The target is a bacterial DUF4279 domain-containing protein. Its binding site spans several β-strands and neighboring loops, where exposed aromatic side chains sit among charged ones.

Target sequence: MLNNSIEVTFYMESNDYINMREIDKILNIKNAEFYSKGDLFTSPNKKVQFIIEHSYYSFGIDKEENLNEKINKIMQKIEDIKKNLNYIFKKYKLNKELIIYSWANDEATREYKISLKQIQLLSELGIELKIIHYNI

Starting antibody Fv: VH: EVQLVQSGAEVKKPGASVKVSCKASGYTGHNDYIHWVRQAPGQGLEWIGGINIYSGTPFYRRKFQGRVTMTADTSTSTVYMELSSLRSEDTAVYYCARKISLRRYQAFYWGQGTLVTVSS VL: DVQVTQSPSSLSASVGDRVTITCRSSQSAEQSDGYISLSWYLHKPGKAPQLLIYEASKRASGVPDRFSGSGSGTDFTLTISSLQPEDFATYYCQQSDYILTTFGQGTKVEIK

Modelled complex:
């Protein structure tokens, strides 16, 4: 299996306005990406601007090279903030997904394991699992 | 104002390598990928591949596999694209570009471009 | 691999003309949540590509309202309702996903 052939991301979003800065204060996740509906996105060079149409909050894991550890790390991060996520999910109507992105440019077999305990955690929080694989 | 600032033009001989840099200013979170796209004279835009500047995970279009190497220096928010075994058809303007977001808003915004000329 | 084909490859038009460029993809640009990852760019020699349209139909800020996008699924259209002298350029559609991105081959719009 090639190194760095997987990325993992948690997303939550709504078609409604949610003040995602308040969500970030609750979660306090380094390197989270978030916008509230109605925010003006301005690219760093200011040549691209548009109005954000969906409130969303996403995070991944810190830099790690081991592919199987990426899944375990994001799941542990979700477990560590479970109480805060439960509070948020009761207060706000959110679509929630754990997304596993994988890609390959060879014929290697790839295996991704989600343990029974991890499946239970996702189920309890109402988080959907999505797996996206690219042949590149 | 330009957050994607690329290194200057290069002139190379066939068989050499070129390494182009792209400094991506600002905080963008875990979904911060830099893509590389080139345009040869009289040709369209051609995607080469990209790298997550936060995780350091590269991916390459199959056509370039084996000739391209992308690396990231997260401390300076700079990525590098190195293309080896240069041929005259590698003469092009090379752009770095960044997607606004991975899930939604997957459009690019672009660096200024780097002209690489391969001539004997 | 996703294939993206633009039509026409080039065209000549006069100032004031309505111009229509089509983009067809081998794979739907619609995601399961209804998001459409299809964008249009204007590209002039010596300049970086400029985003015109994102999400098939939404104009980026500062883009004149003579530019419009439409379409769904695999078929998309960029329309310039009244061509201006500054609109001569090559236009690209882009279908994108998390890692992958594919450009159409481009449509060169020449004034006159």
């Amino acid at each position: 299996m090639l190194n760095n052939s997987i990325e993992v991301t948690f997303y939550m979003e709504s078609n409604d306005y949610i003040n995602m800065r308040e969500i970030d204060k609750i979660l306090n996740i380094k390197n989270a990406e978030f916008y509230s509906k109605g925010d003006l996105f301005t690219s760093p060079n200011k040549k691209v601007q548009f109005i954000i149409e969906h409130s969303y909050y996403s995070f991944g894991i810190d830099k790690e090279e081991n592919l199987n550890e990426k899944i375990n790390k994001i799941m542990q991060k979700i477990e560590d903030i479970k109480k805060n996520l439960n509070y948020i999910f009761k207060k706000y109507k959110l679509n929630k997904e754990l997304i596993i992105y994988s890609w390959a440019n060879d014929e290697a077999t790839r295996e991704y394991k989600i343990s029974l305990k991890q499946i239970q955690l996702l189920s309890e929080l109402g988080i959907e699992l999505k797996i996206i694989h690219y042949n590149i | 104002e330009v957050q994607l600032v690329q290194s200057g033009a290069e002139v190379k001989k066939p068989g050499a390598s070129v390494k182009v840099s792209c400094k991506a200013s600002g905080y963008t979170g875990h979904n911060d990928y830099i893509h590389w796209v080139r345009q040869a004279p009289g040709q369209g835009l051609e995607w080469i591949g990209g790298i997550n500047i936060y995780s350091g995970t590269p991916f390459y279009r199959r056509k370039f596999q084996g000739r391209v190497t992308m690396t990231a220096d997260t401390s300076t928010s700079t990525v590098y694209m190195e293309l080896s075994s240069l041929r005259s058809e590698d003469t092009a303007v090379y752009y770095c570009a960044r997607k606004i977001s991975l899930r939604r808003y997957q459009a690019f915004y672009w660096g200024q471009g780097t002209l690489v000329t391969v001539s004997s | 691999d996703v294939q993206v084909t633009q039509s026409p490859s080039s065209l000549s038009a006069s100032v004031g003309d309505r111009v229509t460029i089509t983009c067809r993809s081998s794979q739907s640009a619609e995601q399961s949540d209804g998001y459409i990852s299809l964008s249009w760019y204007l590209h002039k020699p010596g300049k970086a590509p400029q985003l015109l349209i994102y999400e098939a139909s939404k104009r980026a800020s500062g883009v004149p309202d003579r530019f419009s996008g439409s379409g769904s699924g695999t078929d998309f259209t960029l329309t310039i309702s009244s061509l201006q002298p500054e609109d001569f350029a090559t236009y690209y559609c882009q279908q994108s996903d998390y890692i992958l991105t594919t450009f159409g081959q481009g449509t060169k719009v020449e004034i006159k």

All structures and binding effects here are computed estimates, untested by experiment. Numbering is sequential along each chain; binder residues carry VH or VL, and unprefixed residues are the target's.

We begin with VH Y27V + VL Y54V, whose predicted affinity comes out even with the starting design. The valines give up a CDR-H1 hydrogen bond to the A32 backbone and a framework contact with F50. VH L102 meanwhile reaches Y35 and Y56, which may compensate. Both tyrosines stay, since a tie leaves the running best unchanged.

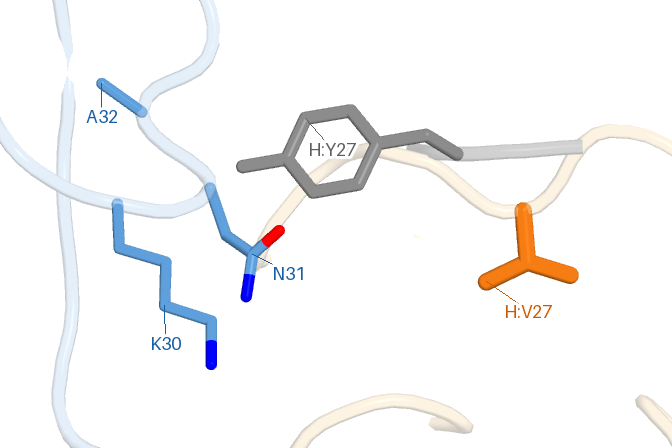
VH Y27V beside K30, N31 and A32, with the old side chain gray, the new one orange and target residues blue. These views use one predicted model apiece and draw its polar contacts as dashes; only those that persist from model to model count as bonds in the text.

With VH Y33H + VL L100V in place, the binder is predicted to outbind the running best. In CDR-H1, the tyrosine only grazes E7 and W103, whereas histidine hydrogen-bonds to E7, although VH S55 and VH T57 lose their bonds to that carboxylate. In CDR-L3, valine retains leucine's contacts with Y134 and I136. A well-placed donor for E7 is a plausible explanation, but neither mutation is isolated. Both carry forward.

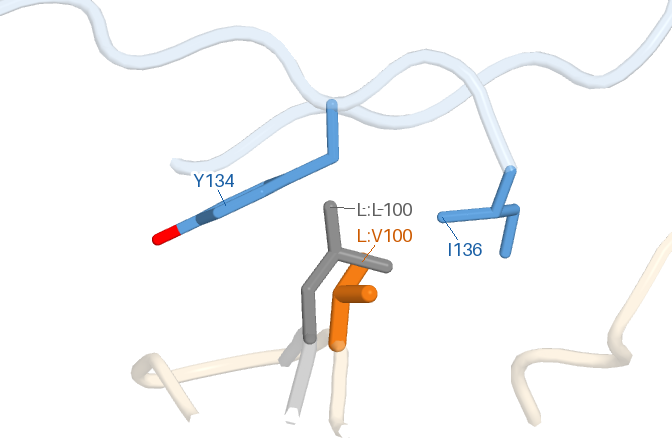
VL L100V beside Y134 and I136.

VL Y54F is modeled as affinity-neutral. The ring rests against F50 with or without its hydroxyl, so that group looks dispensable. The tyrosine stays.

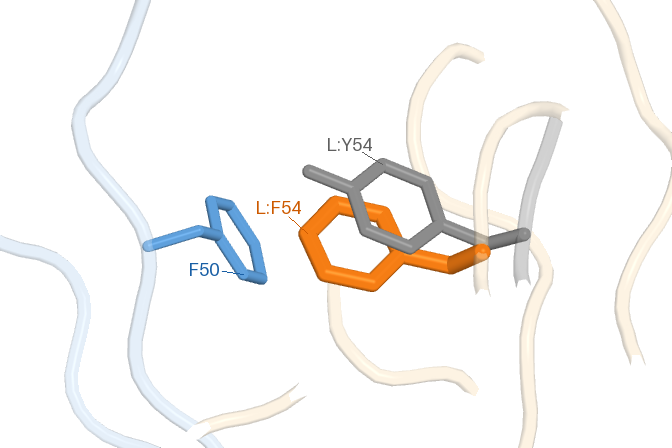
VL Y54F beside F50.

The binder with VH R98L + VH I100V is expected to match the running best. In CDR-H3, leucine settles against P44, which arginine hardly reaches, while the shorter valine keeps F41 but releases V48 and F50. The packing gained and lost may cancel, and neither mutation is kept.

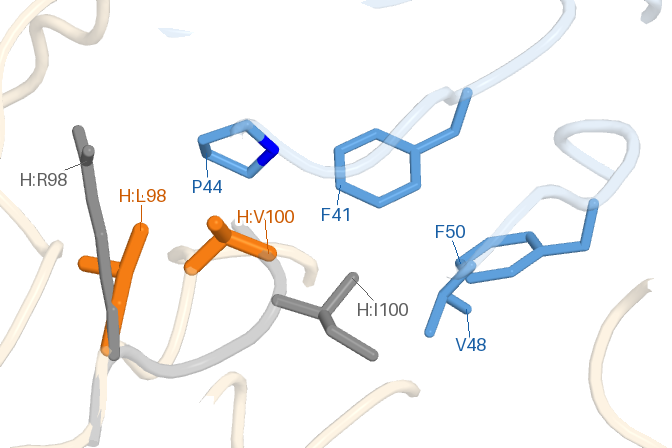
VH R98L + VH I100V with F41, P44, V48 and F50.

For VH Y27F + VH R103K, computed affinity stays level. Removing the hydroxyl removes the bond to A32. In CDR-H3, lysine preserves arginine's packing against Y11 and Y56 and its salt bridge to E13, but loses the bridge to E97. A long cation paired with E13 may be enough. The running best stands.

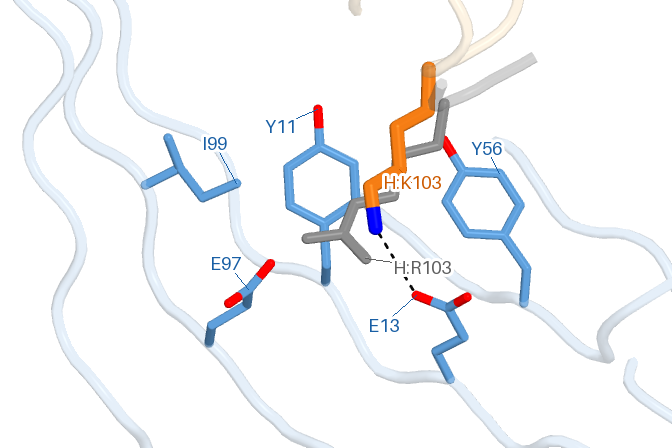
VH R103K with Y11, E13, Y56 and E97.

The predicted affinity of VH G29S + VH H30F + VL Y98F comes out even. Serine, like glycine, only skims the target. The CDR-H1 phenylalanine still lies against T9 and S58 through G60, but lacks histidine's hydrogen bonds to that stretch. The CDR-L3 phenylalanine likewise stays against E7 and Y101 while losing a bond to E7. Ring packing may matter more here than the polar atoms. None of these is retained.

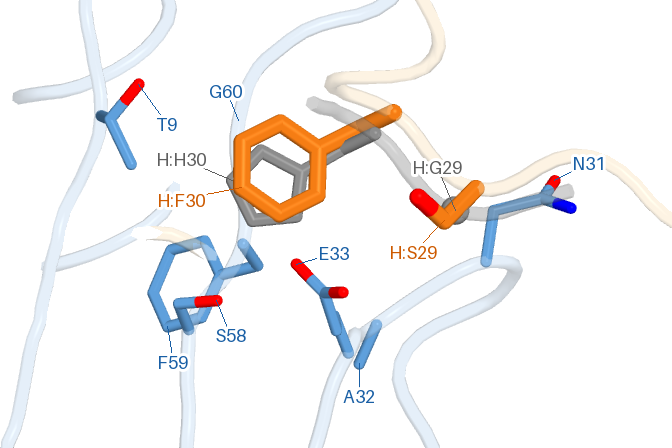
VH G29S + VH H30F with T9, N31, S58, F59 and G60.

With VH G29S + VH H33K, the modeled binder appears to match the running best. Serine again makes only glancing contact, and lysine turns histidine's hydrogen bond to E7 into a salt bridge. A full charge seems to add little, perhaps because it costs more to desolvate. The pair is set aside.

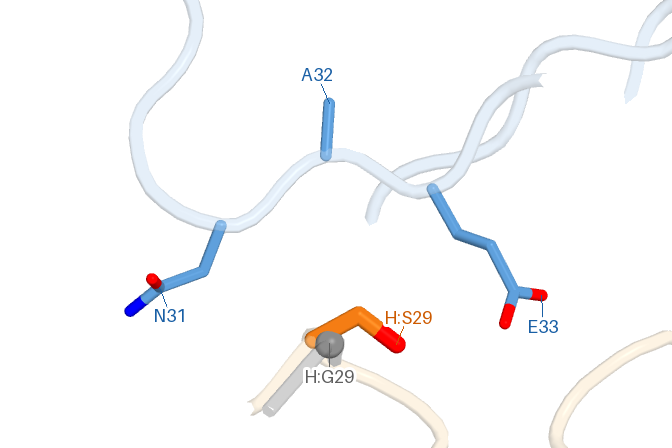
VH G29S near N31, A32 and E33.

VH L102Y is predicted to enhance affinity. Leucine at this CDR-H3 position contacts Y35, F50 and I52; tyrosine keeps these and extends to Y56. The gain belongs to this lone mutation, probably through fuller coverage of the aromatic patch, and comes despite some lost CDR-H1 contacts. It joins the running best.

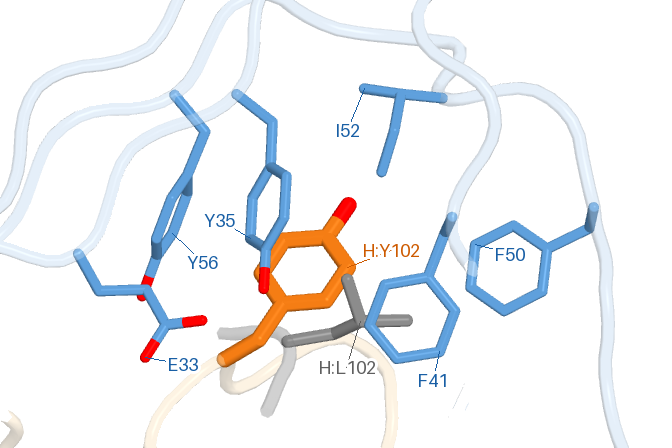
VH L102Y among Y35, F50, I52 and Y56.

The binder with VH S55K + VH R103N + VL D97E is expected to underperform the running best by a wide margin. The CDR-H2 lysine, like serine, finds no firm partner. The short, neutral asparagine loses the salt bridges to E13 and E97 and nearly all the packing against Y11 and Y56. The CDR-L3 glutamate touches Y134 without aspartate's hydrogen bond, and the pose shifts. Given that lysine is tolerated at VH 103, I suspect the missing cation, though this round cannot separate the causes. All three are dropped.

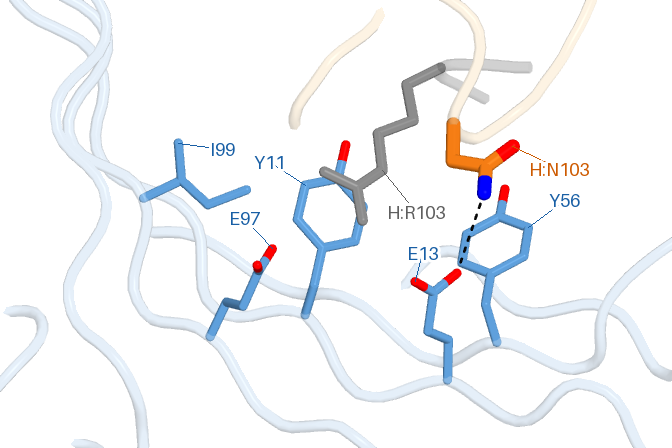
VH R103N with Y11, E13, Y56 and E97.

For VH G29F, predicted affinity stays level. Glycine merely brushes N31, while phenylalanine lies against E33, and neighboring CDR-H1 residues gain backbone bonds to N31. The contacts do not explain why this brings no benefit. The running best is unchanged.

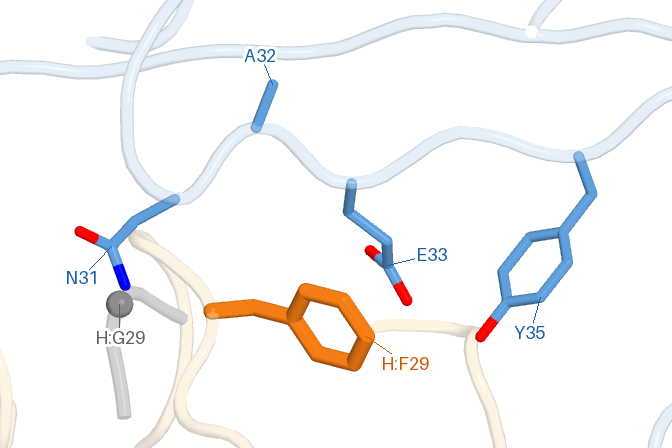
VH G29F near N31, E33 and Y35, with the old binder laid onto the new pose.

The computed affinity of VH S101D + VL A60I + VL I99V comes out behind the running best. In CDR-H3, serine hydrogen-bonds to E33; aspartate bonds to Y56 instead and puts a negative charge beside that glutamate. The CDR-L2 isoleucine firms up a faint contact with V48, and the CDR-L3 valine keeps W103 and Y134. The pose shifts, and VH Y102 loses Y35. Repulsion from E33 is a reasonable suspect, but it is not tested alone. None is kept.

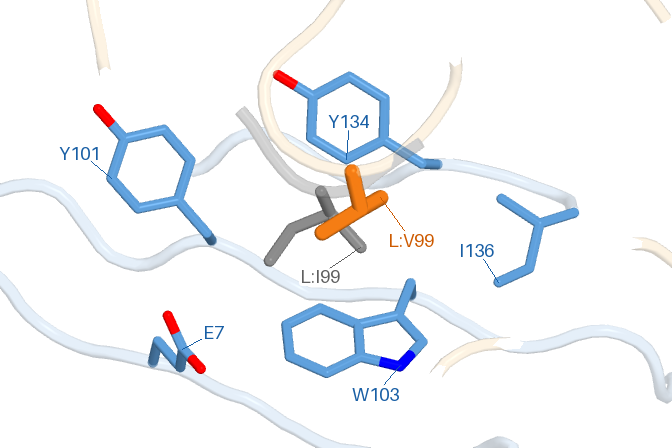
VL I99V with W103, Y134 and I136.

With VH G29F + VH G56E + VH Y102L in place, the binder is predicted to outbind the running best. Phenylalanine again meets E33. In CDR-H2, glutamate forms a salt bridge to K63 where glycine has no stable contact. The pose shifts, and the restored leucine sits against E33 instead of tyrosine's aromatic patch. Since VH G29F alone is neutral and tyrosine earlier beats leucine, the salt bridge is the likeliest contributor, though the mutations may depend on one another. All three carry forward.

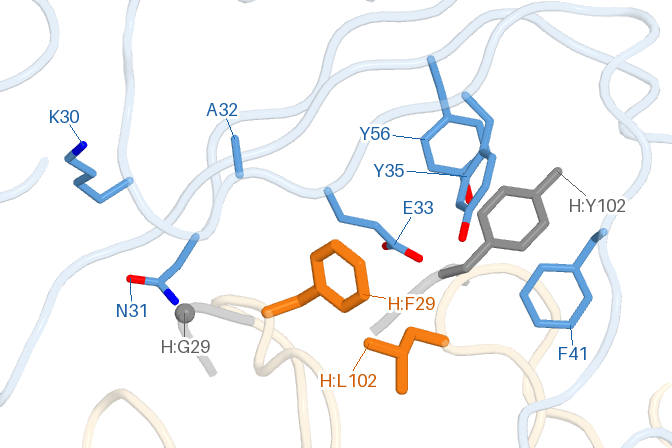
VH G29F + VH Y102L with N31, E33, Y35, F41 and Y56.

VH I100L + VH L102N + VL Y35H is modeled as affinity-reducing. Leucine keeps V48 and trades S43 for F41 and F50, while asparagine replaces packing against E33 with a hydrogen bond. In CDR-L1, histidine gives up tyrosine's contact with E53. The pose shifts and VH H30 loses part of its hold, so the cost could be local or spread across the interface. The mutations are discarded.

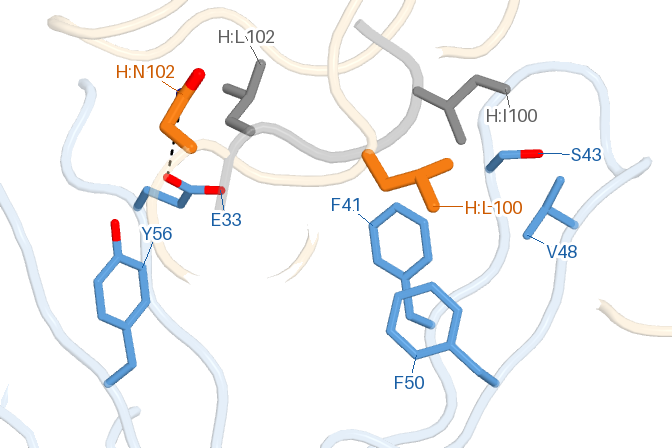
VH I100L + VH L102N with E33, F41, S43, V48 and F50.

For VH N52Y + VH Q106L + VL V100G, predicted affinity falls sharply. The CDR-H2 tyrosine lies against E7 and W103 but lacks asparagine's hydrogen bond to E7, and VH H33 loses its bond there too. The CDR-H3 leucine meets F50, which glutamine only grazes, while glycine gives up nearly all of valine's packing with Y134 and I136. Either the disrupted bonding around E7 or the lost hydrophobic contact could account for the drop. All three are rejected.

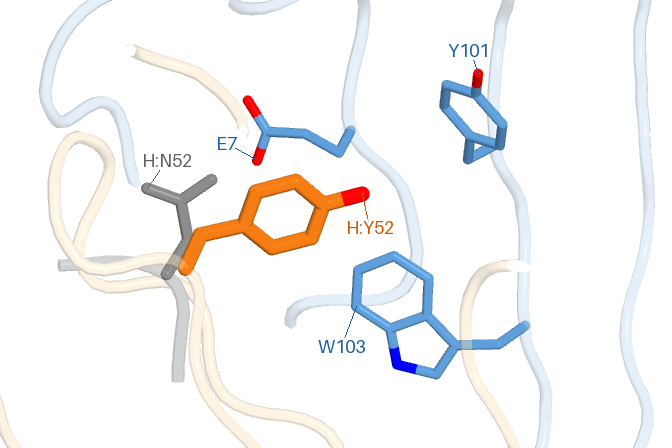
VH N52Y with E7, Y101 and W103.

The best design overall carries VH G29F + VH Y33H + VH G56E + VL L100V. It is predicted to bind far better than the start, with a confidently modeled interface.

Final antibody Fv: VH: EVQLVQSGAEVKKPGASVKVSCKASGYTFHNDHIHWVRQAPGQGLEWIGGINIYSETPFYRRKFQGRVTMTADTSTSTVYMELSSLRSEDTAVYYCARKISLRRYQAFYWGQGTLVTVSS VL: DVQVTQSPSSLSASVGDRVTITCRSSQSAEQSDGYISLSWYLHKPGKAPQLLIYEASKRASGVPDRFSGSGSGTDFTLTISSLQPEDFATYYCQQSDYIVTTFGQGTKVEIK

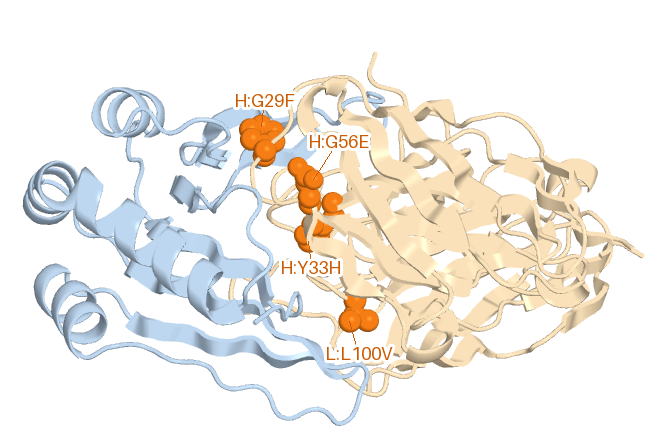
The final complex, with the target pale blue, the binder pale orange and side chains that differ from the start as orange spheres.

The predictions favor a binder that gives this target's charges suitable partners: hydrogen-bond donors at VH 33 and VH 52 for E7, a carboxylate at VH 56 for K63, and a long cation at VH 103 for E13. Around these they favor rings at VH 30, against S58 through G60, and at VL 98, against Y101, with aliphatic side chains at VL 99 and VL 100 covering W103, Y134 and I136. VH 100 suits an aliphatic residue, and VH 102 suits leucine or tyrosine, depending on the pose. The hydroxyls of VH Y27, VL Y54 and VL Y98 look optional. The changes to avoid, each inferred from combined mutations, are an acid at VH 101 beside E33, a short polar residue at VH 102 or VH 103, a bulky ring at VH 52, and glycine at VL 100.